# Side-chain swaps in a nanobody against MgsR

The target is the regulatory protein MgsR, possibly just one domain of it. Its site is a mostly helical surface, where leucines and methionines lie among acidic and polar side chains.

Target sequence: MSYIFLQYPKCSTCKKAQNWLNWNKVSYESRHIVDETPSIDELTTWIEKSGLPVEKFFNSNGIVYKNMGLKDKLPEMSKEEKIDLLSTNGMLIKRPIFVSDNLVLIGFKEADWKKILEL

Starting nanobody (VHH): QVQLQESGGGLVQAGGSLRLSCAASAAISSINAMGWYRQAPGKERAAAAAAVGKYSFDAADSVKGRFTISRDNAKNTVYLQMNSLKPEDTAVYYCAAGTRTGGGLAYWGQGTQVTVSS

Co-folded model of the target and the binder:
């Protein structure tokens, strides 16, 4: 049906992904990952659909991640606690995210996105 | 169905301390995450601290080591202890909560003003 592109405006990877989507004429709604931070329910659903471990949804290179000491703390936390934490601060969430009822793409990898979107 | 009420804001001199409280309604048992957020004049709202299960975190580099989030489960209340306050900490502070419902971070308080004078 329709795609949602979750992005942060100052993120260069997000801009690269957005330019690529536009060039390929993919229709989507844009969503600001900080102003409209995903809920616990949304994250739970997307992580399950993705088949990826919850850790892949963390922005591990970000200053918030580092300030919280998450490299050392995440191994102690349950999956549910990790999801709860992601919902508290959109700057913790890896971006961009591209979602629909049928797919979840996290982080822009042009070759992967091209294959999965059949472009 | 969760109502949040902040209290404890006010005017304080630089170097001083304040403790903010966030009392939740009787439906608090479904709250999975809570946080404190602040919005300074002319700036976007940003996370200041978060609590998830038994874990608490400072969310901003500018507050590292000065803010401590804690909770009293018997009173359904979350606290933000703010020490060594600086003029740049001046903001409206909001308490917010996440539950396992759809549609984003669902519950926010009305905010409490903290003003730090030099």

Residues are numbered sequentially along each chain, not by an antibody scheme. Every structure and outcome here is a computed prediction, with no binding measured.

At the start, the nanobody's CDR2 loop lays Val52, Tyr55 and Phe57 against the target, while Arg100 in CDR3 forms a salt bridge with target Asp84. Each mutant is made from, and compared with, the best design so far, called the parent sequence.

## Gly104Leu

Predicted affinity decreases with this CDR3 swap. Glycine only grazes target residues 37 to 39, whereas leucine rests on target Ser87, and binder Arg100 stops packing against target Glu80. The added bulk may pull the loop away from a more useful position.

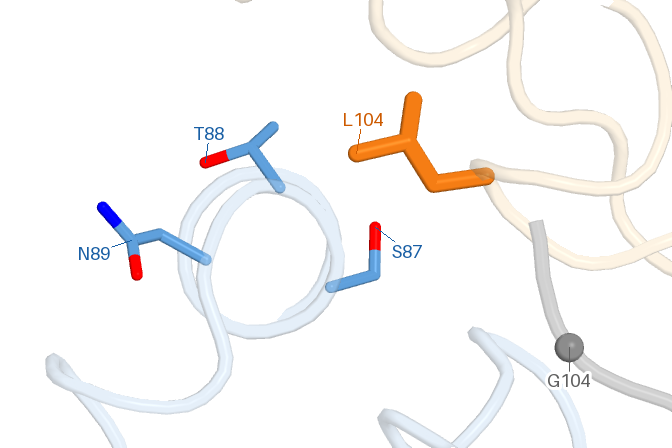
Gly104Leu near target Ser87, Thr88 and Asn89, with the old side chain gray, the new one orange and target residues blue. Each close-up shows one of several predicted models, with close polar atoms joined by dashes; some don't hold up in repeat predictions, and the text doesn't count them.

## Asp58Phe and Ala59Tyr

This mutant is expected to be a much weaker binder. Both original CDR2 residues sit at the interface's edge, lightly touching target Met68. Two aromatic rings may be too much for that space, but the mutant has no reliable pose in which to check.

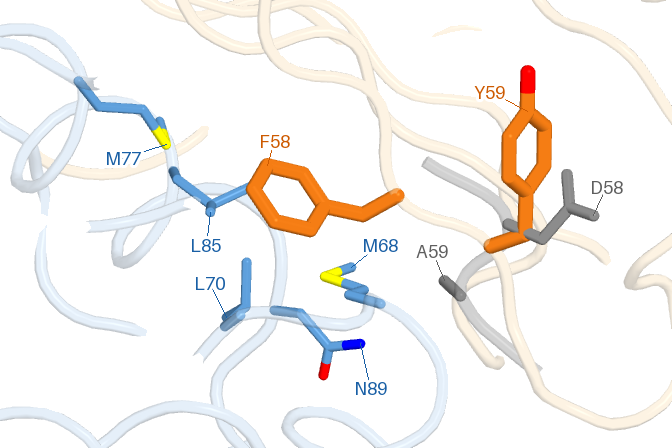
Asp58Phe and Ala59Tyr overlaid on the parent's pose, near target Met68, Leu70 and Asn89.

## Asn32Asp, Ala50Ser and Val52Phe

The calculation strongly disfavors these swaps and cannot place the mutant with confidence. In the parent, binder Asn32 lies against target Asp84, Ala50 against target Thr88, and Val52 against target Glu81, Asp84 and Leu85. Charge repulsion at 32 and crowding at 52 are both plausible causes.

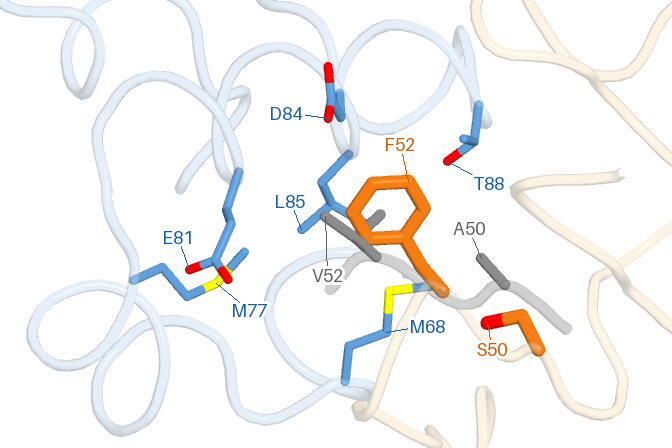
Val52Phe and Ala50Ser with target Glu81, Asp84, Leu85 and Thr88.

## Tyr55Lys and Thr99Phe

The predicted effect is negative, and the pose is uncertain. Binder Tyr55 covers target Met77 and Glu81 and hydrogen-bonds to the backbone of target Glu76. Lysine suits the local charge but lacks a flat ring, which may matter more. Phenylalanine also adds bulk in CDR3, where Thr99 only brushes target Ile40.

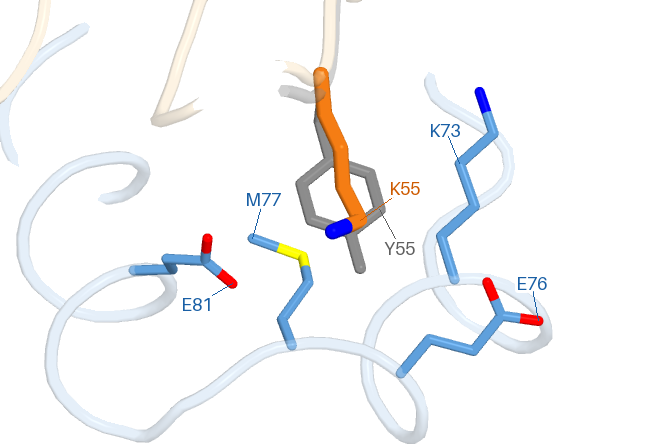
Tyr55Lys with target Lys73, Glu76, Met77 and Glu81.

## Tyr55Trp and Asp58Val

Together these swaps are expected to hurt. Tryptophan keeps a ring at binder position 55 but loses the tyrosine hydroxyl, and valine removes a charge near target Asn67 and Met68. No dependable pose emerges, so contacts cannot explain the result or assign it to either swap.

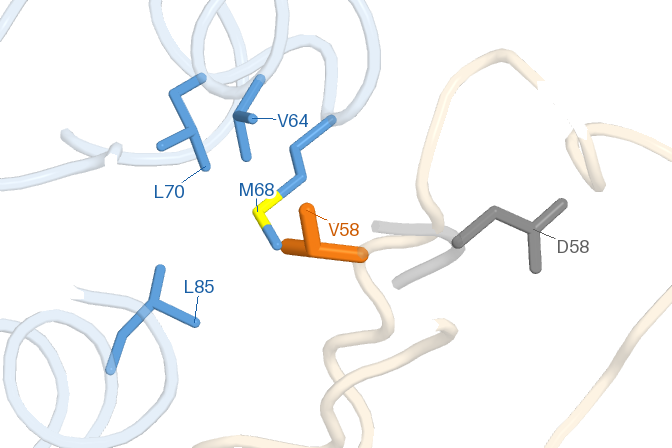
Asp58Val overlaid on the parent's pose, near target Val64, Met68, Leu70 and Leu85.

## Asp58Ile

Predicted affinity increases, and this mutant becomes the parent sequence. Like aspartate, isoleucine hardly touches target Asn67 and Met68. The changes are in its neighbors: binder Tyr55 gains packing on target Lys73 and Glu76, and the backbone of binder Ala59 hydrogen-bonds to target Asn67, which loses contact with binder Asp61. The benefit is probably indirect, through how CDR2 sits.

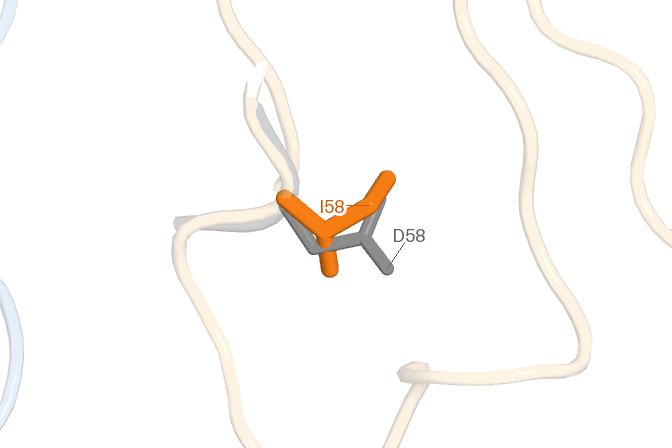
Asp58Ile, with no target residue close enough to be drawn.

## Phe57Trp

This swap is expected to hurt badly. Binder Phe57 nestles among target Met68, Leu70, Met77, Leu85 and Lys73, a largely hydrophobic pocket. Tryptophan's larger ring probably does not fit there, though the mutant's pose is too uncertain to show a clash.

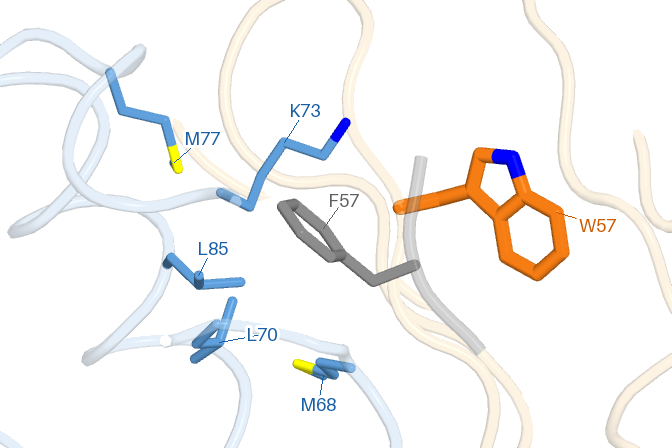
Phe57Trp overlaid on the parent's pose, among target Met68, Leu70, Lys73, Met77 and Leu85.

## Met34Trp and Thr101Gly

The calculation strongly favors this pair, and both swaps join the parent sequence. Binder Thr101 only grazes target Asp41, but glycine makes a backbone hydrogen bond to it, perhaps because the loop can approach more closely. In CDR1, Trp34 just reaches target Thr88, where methionine had no steady contact. Binder Asn32 and Val52 lose packing on target Asp84 and Glu81, respectively. The new bond is an appealing explanation, but neither swap is tested alone.

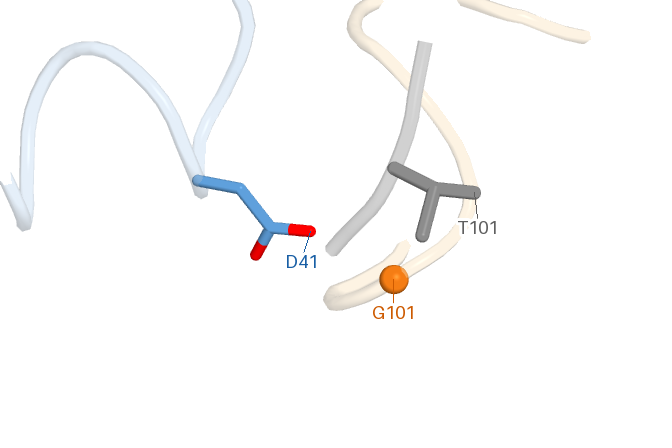
Thr101Gly beside target Asp41.

## Gly53Ser and Tyr55His

Predicted affinity decreases sharply, and no trustworthy pose is found. Binder Tyr55 now spans target Lys73, Glu76, Met77 and Glu81, and the smaller histidine may cover them poorly. Serine also adds a side chain where binder Gly53 skims target Glu81, which could strain CDR2.

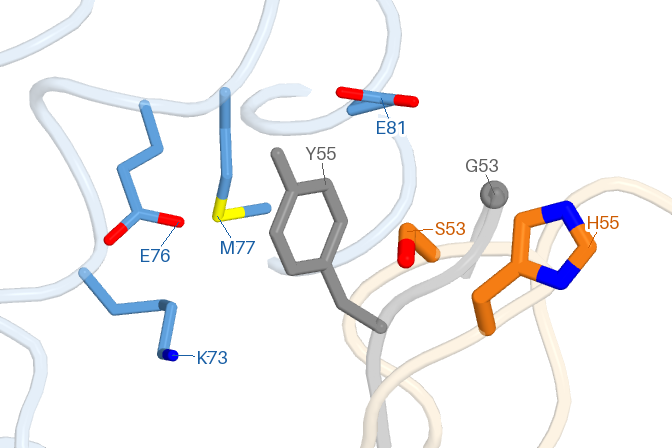
Tyr55His and Gly53Ser overlaid on the parent's pose, near target Lys73, Glu76, Met77 and Glu81.

## Gly53Asp and Ala59Tyr

A much weaker binder is expected, with no clear placement on the target. Aspartate would bring negative charge near target Glu81, and tyrosine could disturb the backbone bond from binder position 59 to target Asn67. Both mutants carrying Tyr59 fare very poorly, but each has a second swap.

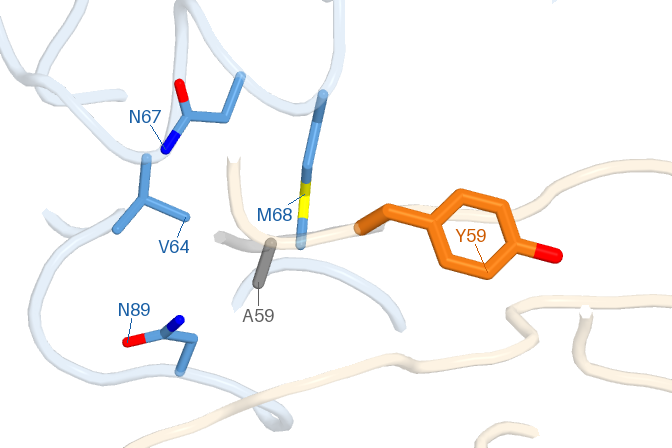
Ala59Tyr overlaid on the parent's pose, near target Val64, Asn67, Met68 and Asn89.

## Ala50Thr, Phe57Met and Gly102Tyr

The predicted effect is strongly negative. Binder Met57 makes a backbone hydrogen bond to target Lys73 but none of phenylalanine's pocket packing. Binder Thr50 only brushes target Thr88, where alanine packed, and Tyr102 touches the target lightly.

The pose shifts, bringing binder Val52 and Ser56 onto target Glu81 but breaking the hydrogen bond from framework Tyr37 to the backbone of target Thr88. Emptying the pocket may be what unseats the nanobody, though the swaps cannot be separated.

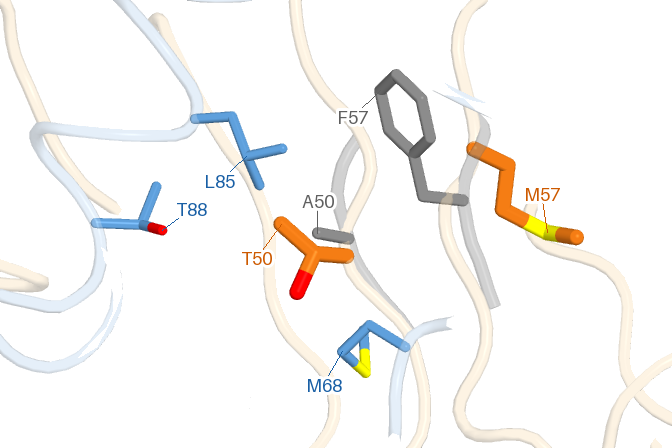
Phe57Met and Ala50Thr near target Met68, Leu85 and Thr88, with the parent overlaid on the new pose.

## Thr99Ser

Predicted affinity is essentially unchanged, and the parent sequence keeps threonine. Either binder side chain only skims target Ile40, so the missing methyl group seems to contribute little.

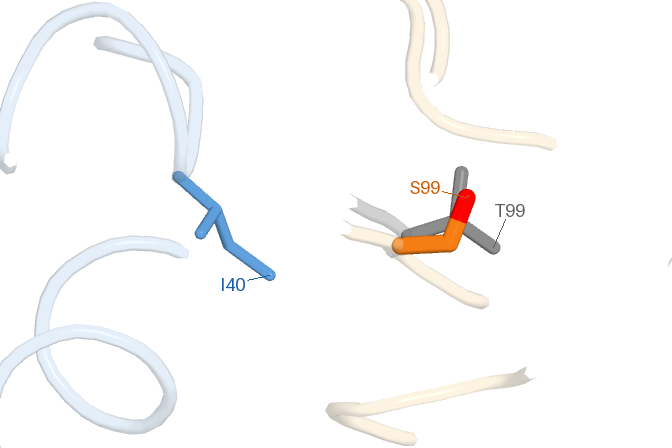
Thr99Ser beside target Ile40.

## Tyr55Asn

On its own, this swap is strongly disfavored by the calculation. Asparagine gives up tyrosine's broad packing and its bond to the backbone of target Glu76, keeping only a faint touch on target Glu81. The nanobody shifts: Val52 and Ser56 meet target Glu81, while Ala33, Ala50 and Phe57 lose packing on target Asp84, Thr88 and Met68, respectively. A large ring at 55 appears to steady the wider interface.

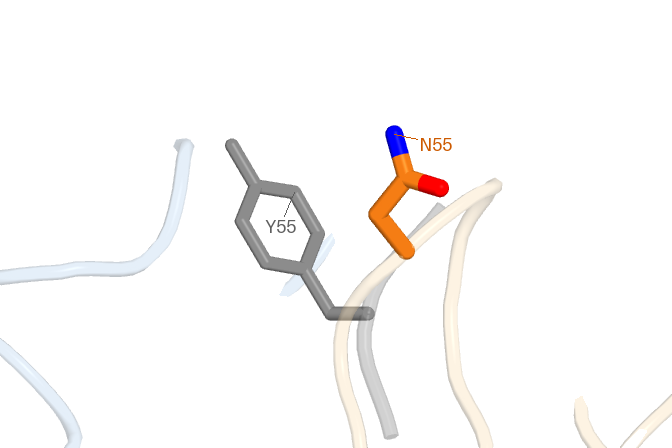
Tyr55Asn with the parent overlaid on the new pose and no target residue close enough to be drawn.

## Ala59Gly, Gly103Asp and Gly104Gln

This trio is expected to hurt considerably, and its pose is unresolved. Glycine could loosen the binder backbone that bonds to target Asn67. In CDR3, two glycines near target Ser39 acquire side chains, one bringing negative charge toward an already acidic stretch. Any of these could be responsible.

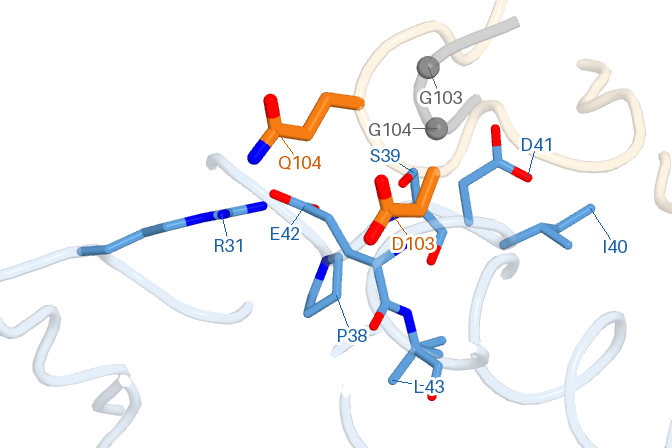
Gly103Asp and Gly104Gln overlaid on the parent's pose, near target Ser39, Ile40, Asp41 and Glu42.

## Arg100Glu and Gly104Lys

Predicted affinity drops steeply, leaving no credible pose. In the parent, Arg100 packs against target Ile40 and Glu80, hydrogen-bonds to the Glu80 backbone and pairs with target Asp84. Glutamate would replace that attraction with repulsion. This is the likeliest cause, although Lys104 may contribute, since every mutant with a side chain there fares worse.

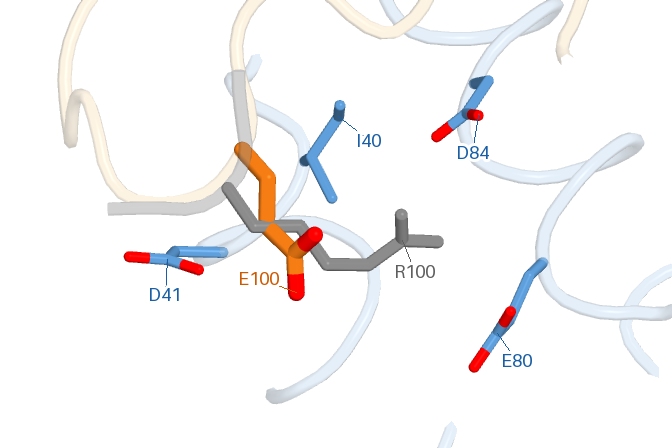
Arg100Glu with target Ile40, Asp41, Glu80 and Asp84.

## Asn32His, Ala50Thr and Gly101Phe

This mutant is expected to be a weaker binder. Its Phe101 loses glycine's bond to target Asp41 and finds no steady contact, while Thr50 again loosens the packing on target Thr88. Binder Tyr37 and Arg100 also lose their bonds to the target backbone.

There are gains: binder His32 packs on target Asp84, and binder Tyr55 and Gly104 hydrogen-bond to target Glu81 and Ser87, respectively. These apparently do not make up for the losses.

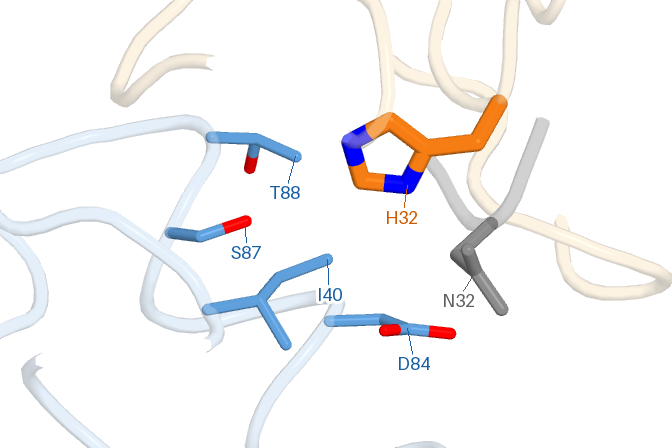
Asn32His with target Ile40, Asp84, Ser87 and Thr88.

## Tyr55Trp, Gly103Arg and Ala106Arg

The predicted effect is positive, and all three swaps are kept. Binder Trp55 covers the same target residues as tyrosine, but hydrogen-bonds to Glu81 instead of the Glu76 backbone. Binder Arg106 reaches the backbone of target Ser87 with a hydrogen bond, where alanine had no steady contact. Binder Arg103 merely grazes target Asp41, though its charge may suit the acidic surroundings.

No single swap can take the credit. Trp55 also appears in the disfavored mutant with Val58, so its value may depend on context.

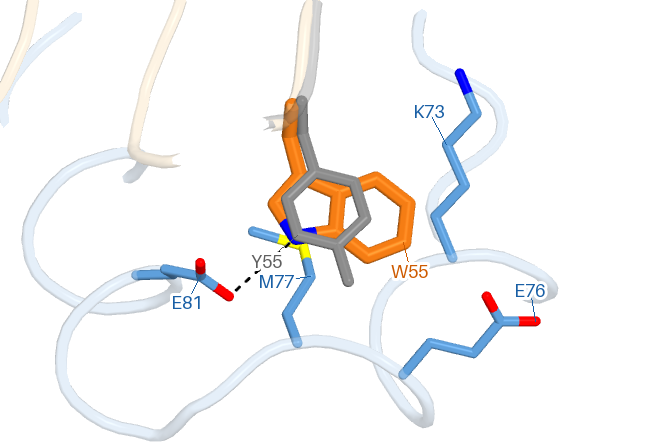
Tyr55Trp with target Lys73, Glu76, Met77 and Glu81.

## The resulting design

The best design overall carries Met34Trp, Tyr55Trp, Asp58Ile, Thr101Gly, Gly103Arg and Ala106Arg. It is expected to be a much stronger binder than the starting nanobody, and its interface is modelled with confidence.

Final sequence: QVQLQESGGGLVQAGGSLRLSCAASAAISSINAWGWYRQAPGKERAAAAAAVGKWSFIAADSVKGRFTISRDNAKNTVYLQMNSLKPEDTAVYYCAAGTRGGRGLRYWGQGTQVTVSS

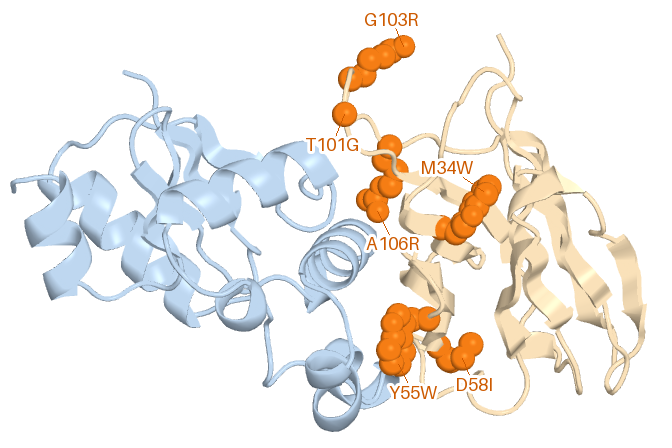
The final complex, with the target pale blue, the binder pale orange and side chains that differ from the start as orange spheres.

## What this target wants from a binder

The predictions favor an interface built on three binder positions. Phenylalanine at 57 fills the pocket formed by target Met68, Leu70, Lys73, Met77 and Leu85. A large aromatic at 55, tyrosine or in some contexts tryptophan, covers target Met77 and its charged neighbors. Arginine at 100 pairs with target Asp84.

Around these, the favored designs keep compact side chains at binder positions 33, 50 and 52, against target Asp84, Leu85 and Thr88. Isoleucine is preferred to aspartate at 58, despite hardly touching the target. Hydrogen bonds secure the edges, from the binder backbone at Ala59 and Gly101 to target Asn67 and Asp41, and from binder Tyr37 and Arg106 to the target backbone.

On the binder, the calculation argues against enlarging the ring at 57 or shrinking the one at 55. With less certainty, since most such swaps come in groups, it also disfavors replacing Phe57 with a flexible chain, changing Ala50, Gly53, Ala59 or Gly104, and placing acidic side chains opposite the target's aspartates and glutamates.